Biochemist: The target is the HicB-like antitoxin of toxin-antitoxin system domain-containing protein.

Target sequence: MRKKYNIVIEPGEDGWYVVTVPALPGCITQGKTVEEAESNAKEAIEAYLESFIRHNKKVPDQDHVSIRKIAVEV

Starting binder: SEEDDNIELFMLLLALAIKSMENRVASGAAAATKKDYQKQLVKLLEIFSGTPAIGEIAKEYKEKIENAKTLEEVIEIGEEIYQKLAEYLAQ

Structure prediction before any mutation:
């Protein structure tokens, strides 16, 4: 039951951080600091996956998701 | 049934997203995150659209979500979707 998911943390205009999870559509949370946002993201991911487990569904896999940097000229 | 199970799973995930949006509104800083929540709700609908009842919801509500002007409006749309599926399951 050890699963790893990439998270995306973005600062908002109001100083809050928003977290989304690319492999888990609709899993989104926030926090006032990066540390709080990460902690809240862990809890949000756990609740998301528990819903799948409770319905005897295979949890979504991070498999084949990659995050890359591409340099461009502007 | 498998369809009903998928609908119930979607409704639980939708409820989590609604709760997340409500927490953001309560913090008083809702405008900056509306687009993120709009995108996540649309993604959730798309991944479940193979379930016929949710596929119909996606056809009806995708544009409505994308055109919402406030996070509070996105919440109302999410609640409407939830209620519609609850009524579907009760039939």
């Amino acid at each position: 039951m050890r699963k790893k998911y990439n998270i995306v943390i973005e600062p908002g205009e109001d100083g809050w951080y928003v977290v989304t999870v690319p492999a888990l559509p609709g899993c989104i949370t926030q926090g006032k600091t990066v540390e709080e946002a990460e902690s809240n993201a862990k809890e949000a991911i756990e609740a998301y996956l528990e819903s799948f487990i409770r319905h005897n569904k295979k949890v979504p896999d991070q498999d084949h998701v990659s995050i890359r940097k591409i340099a461009v000229e502007v | 049934s498998e369809e009903d199970d998928n609908i119930e799973l979607f409704m639980l995930l939708l409820a989590l997203a609604i709760k997340s949006m409500e927490n953001r509104v309560a913090s008083g800083a809702a405008a900056a995150t509306k687009k993120d929540y709009q995108k996540q709700l649309v993604k959730l609908l798309e991944i479940f659209s193979g379930t016929p009842a949710i596929g119909e919801i996606a056809k009806e509500y995708k544009e409505k979500i994308e055109n919402a002007k406030t996070l509070e409006e996105v919440i109302e749309i999410g609640e409407e979707i939830y209620q519609k599926l609850a009524e579907y399951l009760a039939q």

Structural biologist: All structures and effects on binding here are a model's predictions, plausible but unmeasured.

Biochemist: What does E8K do in the binder's first helix?

Structural biologist: The starting binder can't be placed reliably, so E8 has no definite partners. The swap is predicted to diminish binding. The placement stays uncertain, leaving no contacts to explain why.

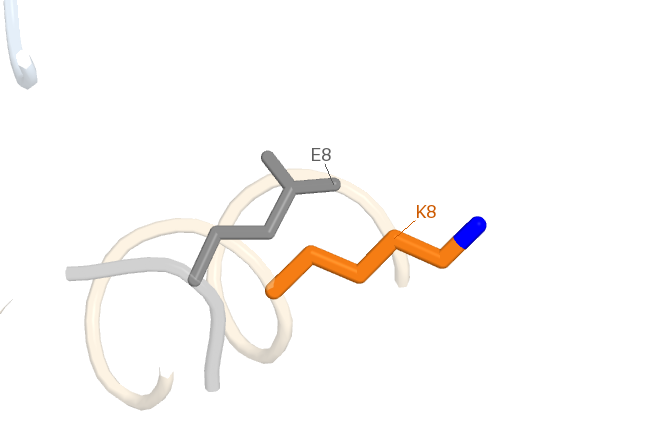
E8K, with the old binder overlaid on the new pose, the old side chain gray and the new orange; target residues, otherwise blue, are too distant to draw. Dashes in these pictures mark polar contacts in a single prediction; a bond that most other predictions lack is treated as absent in the text.

Biochemist: And I47W, in the second helix?

Structural biologist: I47 likewise has no reliable contacts. This swap is predicted to boost binding greatly, and the variant becomes the working design. Tryptophan rests against the target's P25, Y48, F52 and P60. Its broad ring suits prolines and aromatics, and probably anchors the binder on this hydrophobic patch.

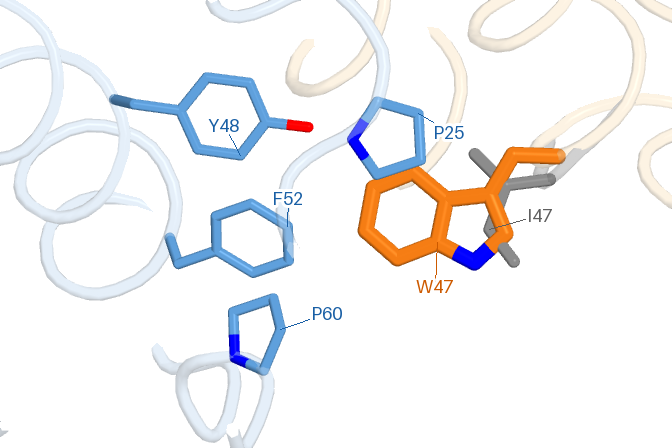
I47W with target residues P25, Y48, F52 and P60.

Biochemist: What about D5S, in the first helix?

Structural biologist: D5 only grazes the target's H55 and K57. Serine is expected to help, and it is carried forward. It grazes the same pair in this variant, so the contacts don't explain the gain.

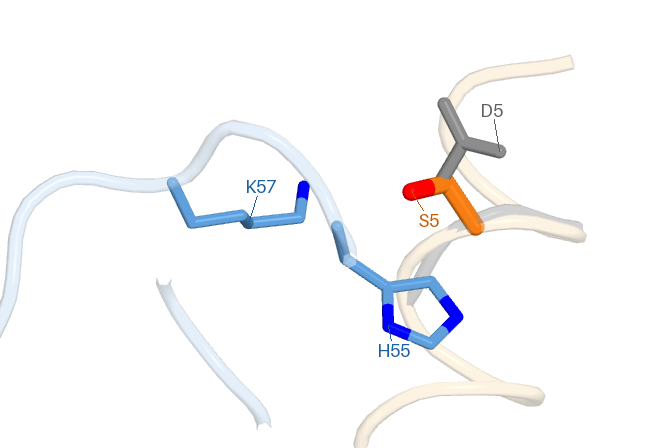
D5S beside the target's H55 and K57.

Biochemist: Further along that helix, how does L12S fare?

Structural biologist: L12 lies against the target's S51, R54 and H55. The variant scores above the working design and replaces it. Serine hydrogen-bonds to target S51, while target H55 now packs against binder L9 instead of E8. A small hydroxyl may suit these polar neighbors better than leucine does.

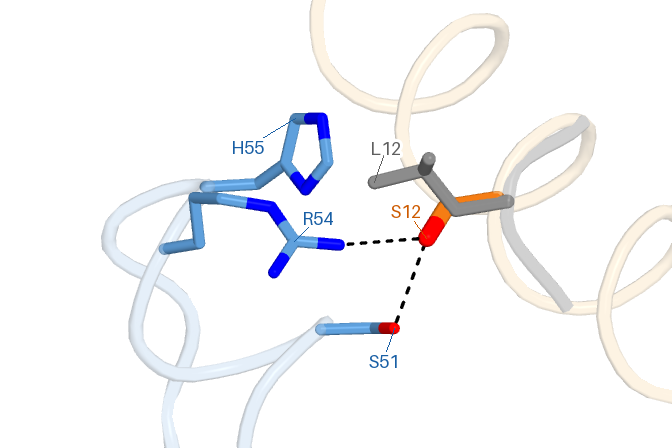
L12S with target residues S51, R54 and H55.

Biochemist: What happens with A29R, in the binder's loop?

Structural biologist: A29 just brushes target D14. The swap is predicted to be harmless but no help, so alanine stays. Arginine forms a salt bridge with D14 and leans on the target's W16 and Q30. However, binder R24 gives up D14 and W16 while gaining a hydrogen bond to Q30, and binder S20 loses its bond to the backbone of target I28. The gains and losses probably cancel.

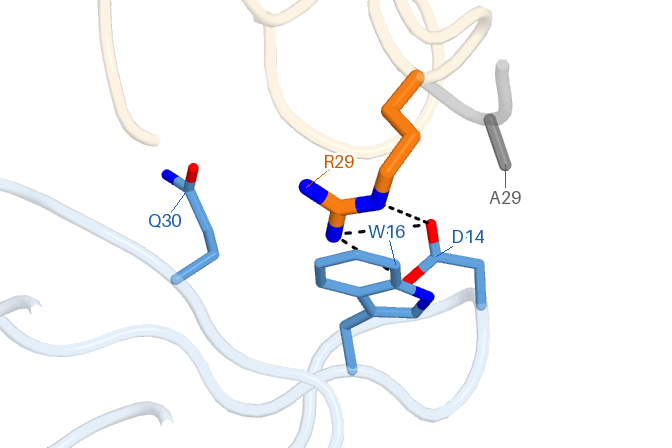
A29R among the target's D14, W16 and Q30.

Biochemist: And A32G, in the second helix?

Structural biologist: A32 lightly touches the target's E13 and D14. The variant scores level with the working design and isn't kept. Glycine makes no lasting contact, suggesting that alanine's methyl contributes little.

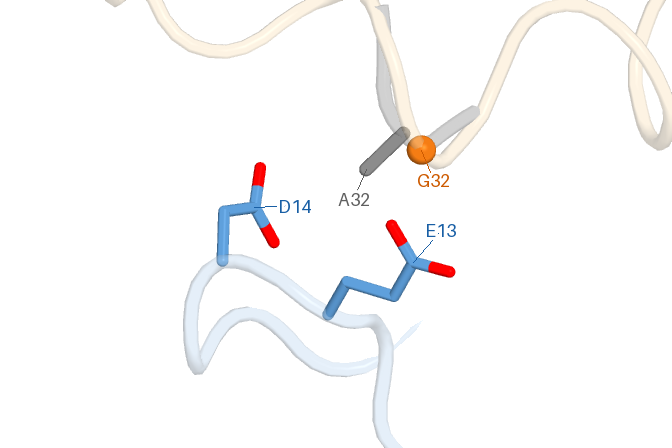
A32G near target residues E13 and D14.

Biochemist: Back in the first helix, what about N6Q?

Structural biologist: N6 hydrogen-bonds to target K57. Predicted binding hardly changes, so asparagine remains. Glutamine makes the same bond, and apparently either amide can reach.

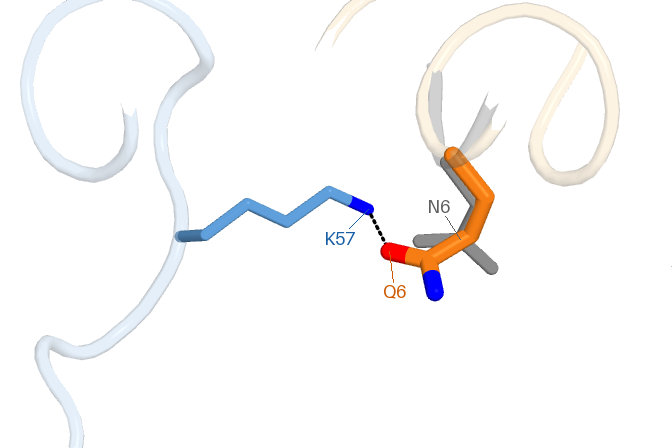
N6Q with the target's K57.

Biochemist: What does reversing a charge with E2K do?

Structural biologist: E2 forms a salt bridge with target K57. The swap is expected neither to help nor to hurt, and is left out. Lysine scarcely meets K57, so that bridge near the binder's tip seems dispensable.

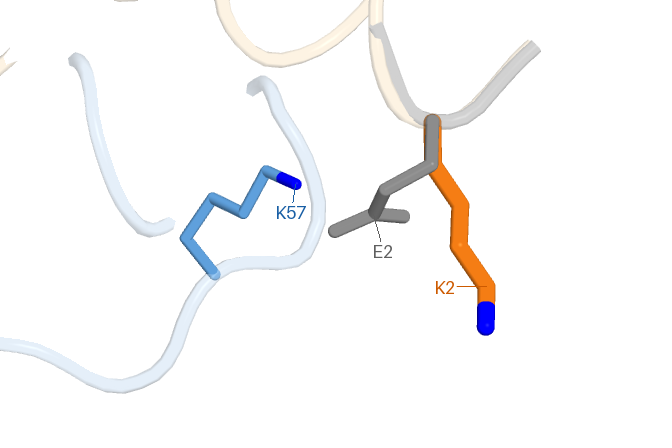
E2K beside target residue K57.

Biochemist: How about L16Y, midway along the first helix?

Structural biologist: L16 sits against A47 in a target helix. The variant is inferior by the score, so leucine stays. Tyrosine reaches both A44 and A47 on the target, but binder T33 loses contact with target V18. The larger ring may nudge the binder out of position.

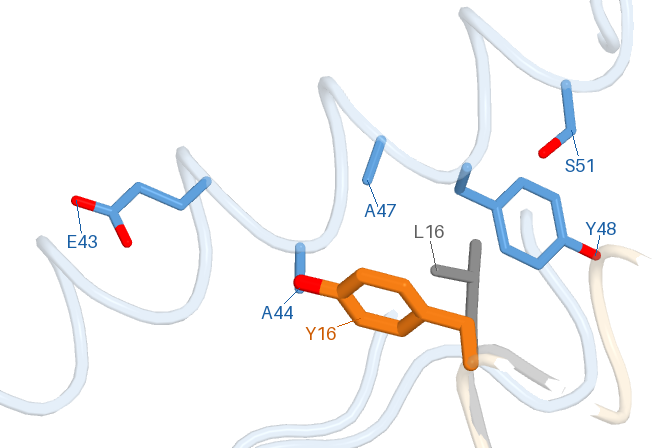
L16Y with target residues E43, A44, A47, Y48 and S51.

Biochemist: What does E8A do?

Structural biologist: In the working design, E8 only skims target H55. The variant scores about the same and is set aside. Alanine skims H55 too, and the bond from binder S12 to target S51 disappears without evident cost.

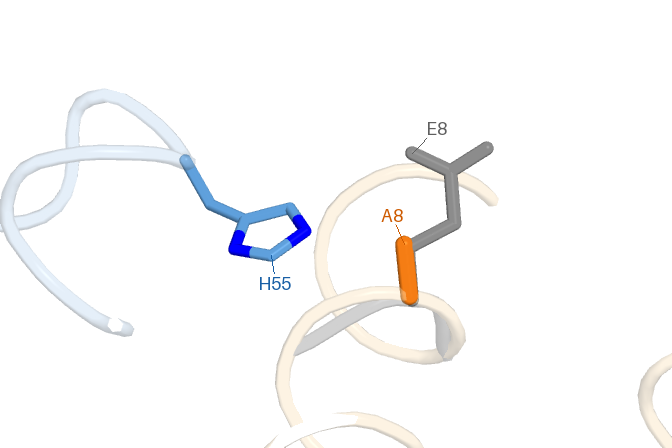
E8A near the target's H55.

Biochemist: And a positive charge there, with E8R?

Structural biologist: The starting point is again glutamate's faint contact with target H55. The swap is predicted to be neutral, and E8 remains. Arginine engages H55 no more closely, so charge seems unimportant here in this pose.

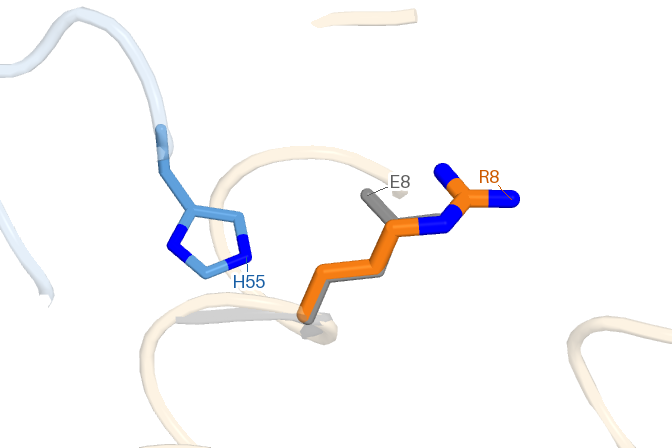
E8R alongside target residue H55.

Biochemist: What about Q40L, in the second helix?

Structural biologist: Q40 nestles against the target's T20, G26 and I28, and hydrogen-bonds to the G26 backbone. The swap is predicted to be very harmful and is rejected. Leucine retains only I28. Binder S12, D36 and L44 also lose their respective contacts with target S51, V18 and P25. Leucine's side chain cannot hydrogen-bond, so the likely cause is the loss of a polar anchor that aligns the wider interface.

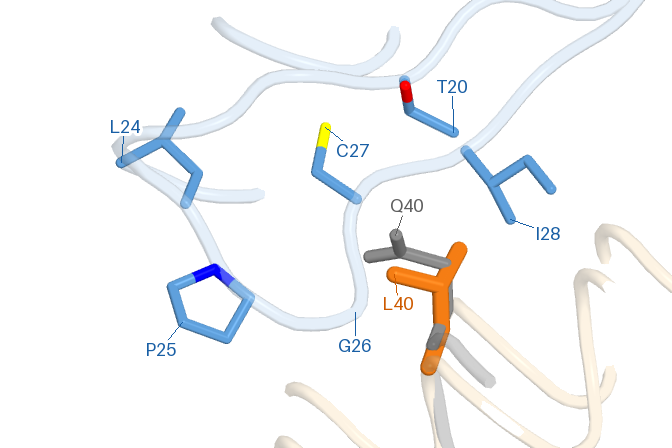
Q40L with the target's T20, L24, P25, G26, C27 and I28.

Biochemist: How does A32Y compare?

Structural biologist: A32 has only its glancing contacts with the target's E13 and D14. Expected binding is essentially unchanged, so alanine is retained. Tyrosine settles against E13, while binder T33 parts from target V18, perhaps an even trade.

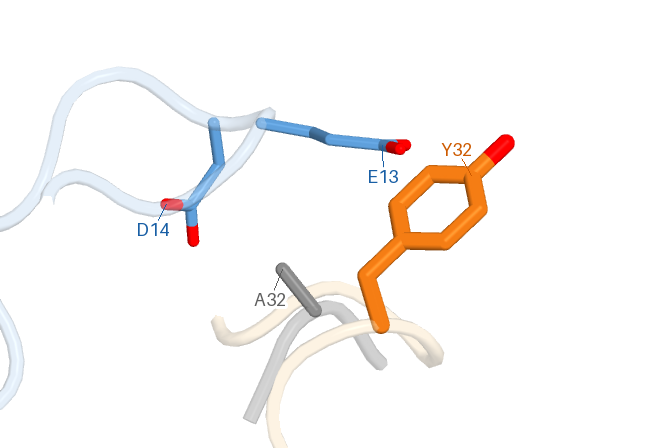
A32Y beside the target's E13 and D14.

Biochemist: And W47M?

Structural biologist: W47 covers the target's P25, Y48, F52 and P60. The variant scores on a par with the working design, which keeps tryptophan. Methionine holds just P25 and F52, and binder S12 loses its bond to target S51. A flexible hydrophobic chain covering that much of the patch appears sufficient.

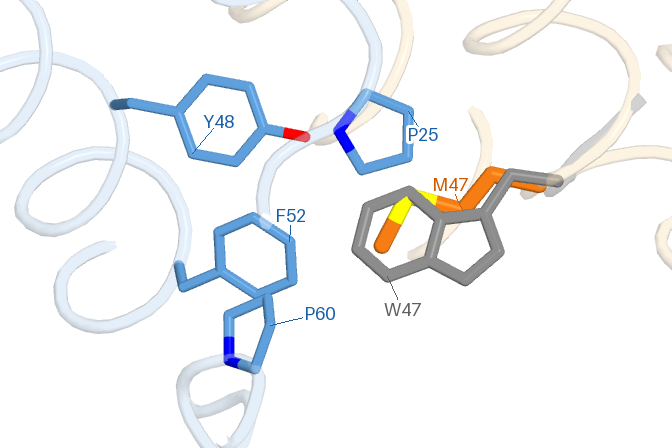
W47M with target residues P25, Y48, F52 and P60.

Biochemist: What happens with L9F, in the first helix?

Structural biologist: L9 fits among the target's S51, F52, H55 and K57. Phenylalanine is expected to hurt and isn't adopted. It keeps all those partners except S51. Binder L16 gains target Y48, but binder W47 loses it, and binder E2 and L44 lose target K57 and P25, respectively. The rigid ring probably shifts the surrounding packing.

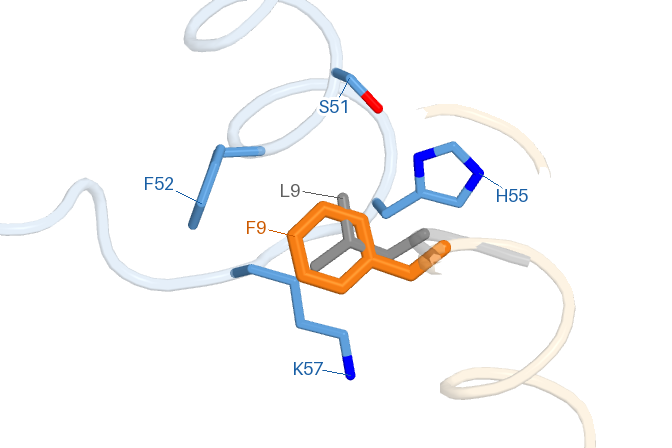
L9F among the target's S51, F52, H55 and K57.

Biochemist: And E8S?

Structural biologist: E8 still makes only marginal contact with target H55. The variant roughly ties with the working design, which stands. Serine hydrogen-bonds to H55, as does the backbone of binder L9, but binder S12 loses its bond to target S51. Such bonds may add little because they replace bonds to water.

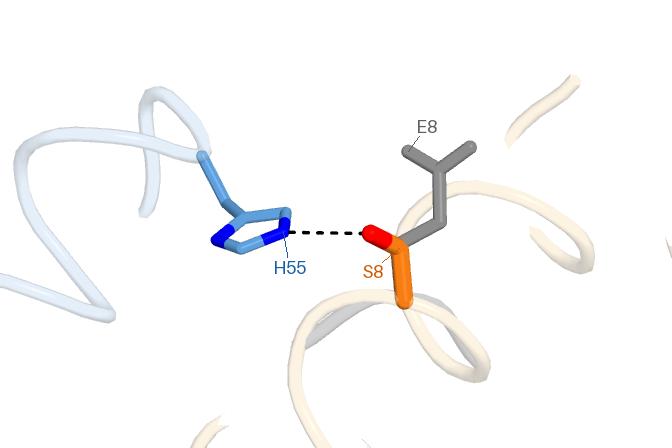
E8S with the target's H55.

Biochemist: Which design is best overall?

Structural biologist: The one carrying I47W, D5S and L12S. It scores far above the start, and its interface is predicted with confidence.

Its sequence: SEEDSNIELFMSLLALAIKSMENRVASGAAAATKKDYQKQLVKLLEWFSGTPAIGEIAKEYKEKIENAKTLEEVIEIGEEIYQKLAEYLAQ

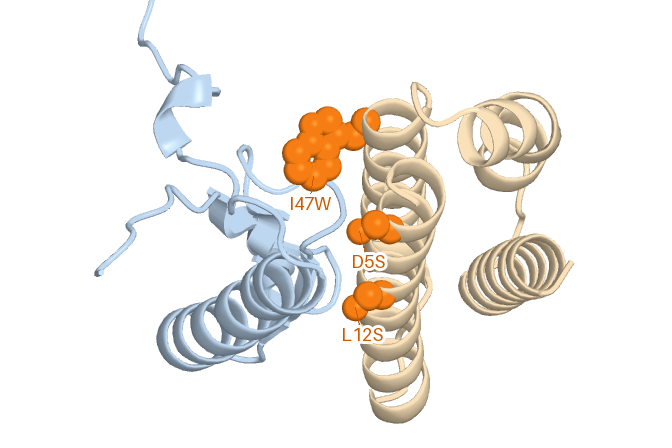
The whole final complex, with the target pale blue, the binder pale orange and the side chains changed by D5S, L12S and I47W as orange spheres.

Biochemist: So what does this target want from a binder?

Structural biologist: The predictions favor two anchors on the binder's second helix: tryptophan or methionine at 47 for the hydrophobic patch around target P25 and F52, and glutamine at 40 to bond with the backbone of target G26. On the first helix, they favor leucines at 9 and 16 against the target's helix, and serines at 5 and 12, which in the final model hydrogen-bond to target K57 and S51, respectively. Binder L13, S20, R24, Y37 and L44 also line the interface, though no swap tests them.

Binder positions 2, 6, 29 and 32 look tolerant, as does 8 once the pose is settled, and extra contacts there bring no predicted gain. The changes to avoid are aromatic bulk at 9 or 16 and trading the amide at 40 for a purely hydrophobic side chain.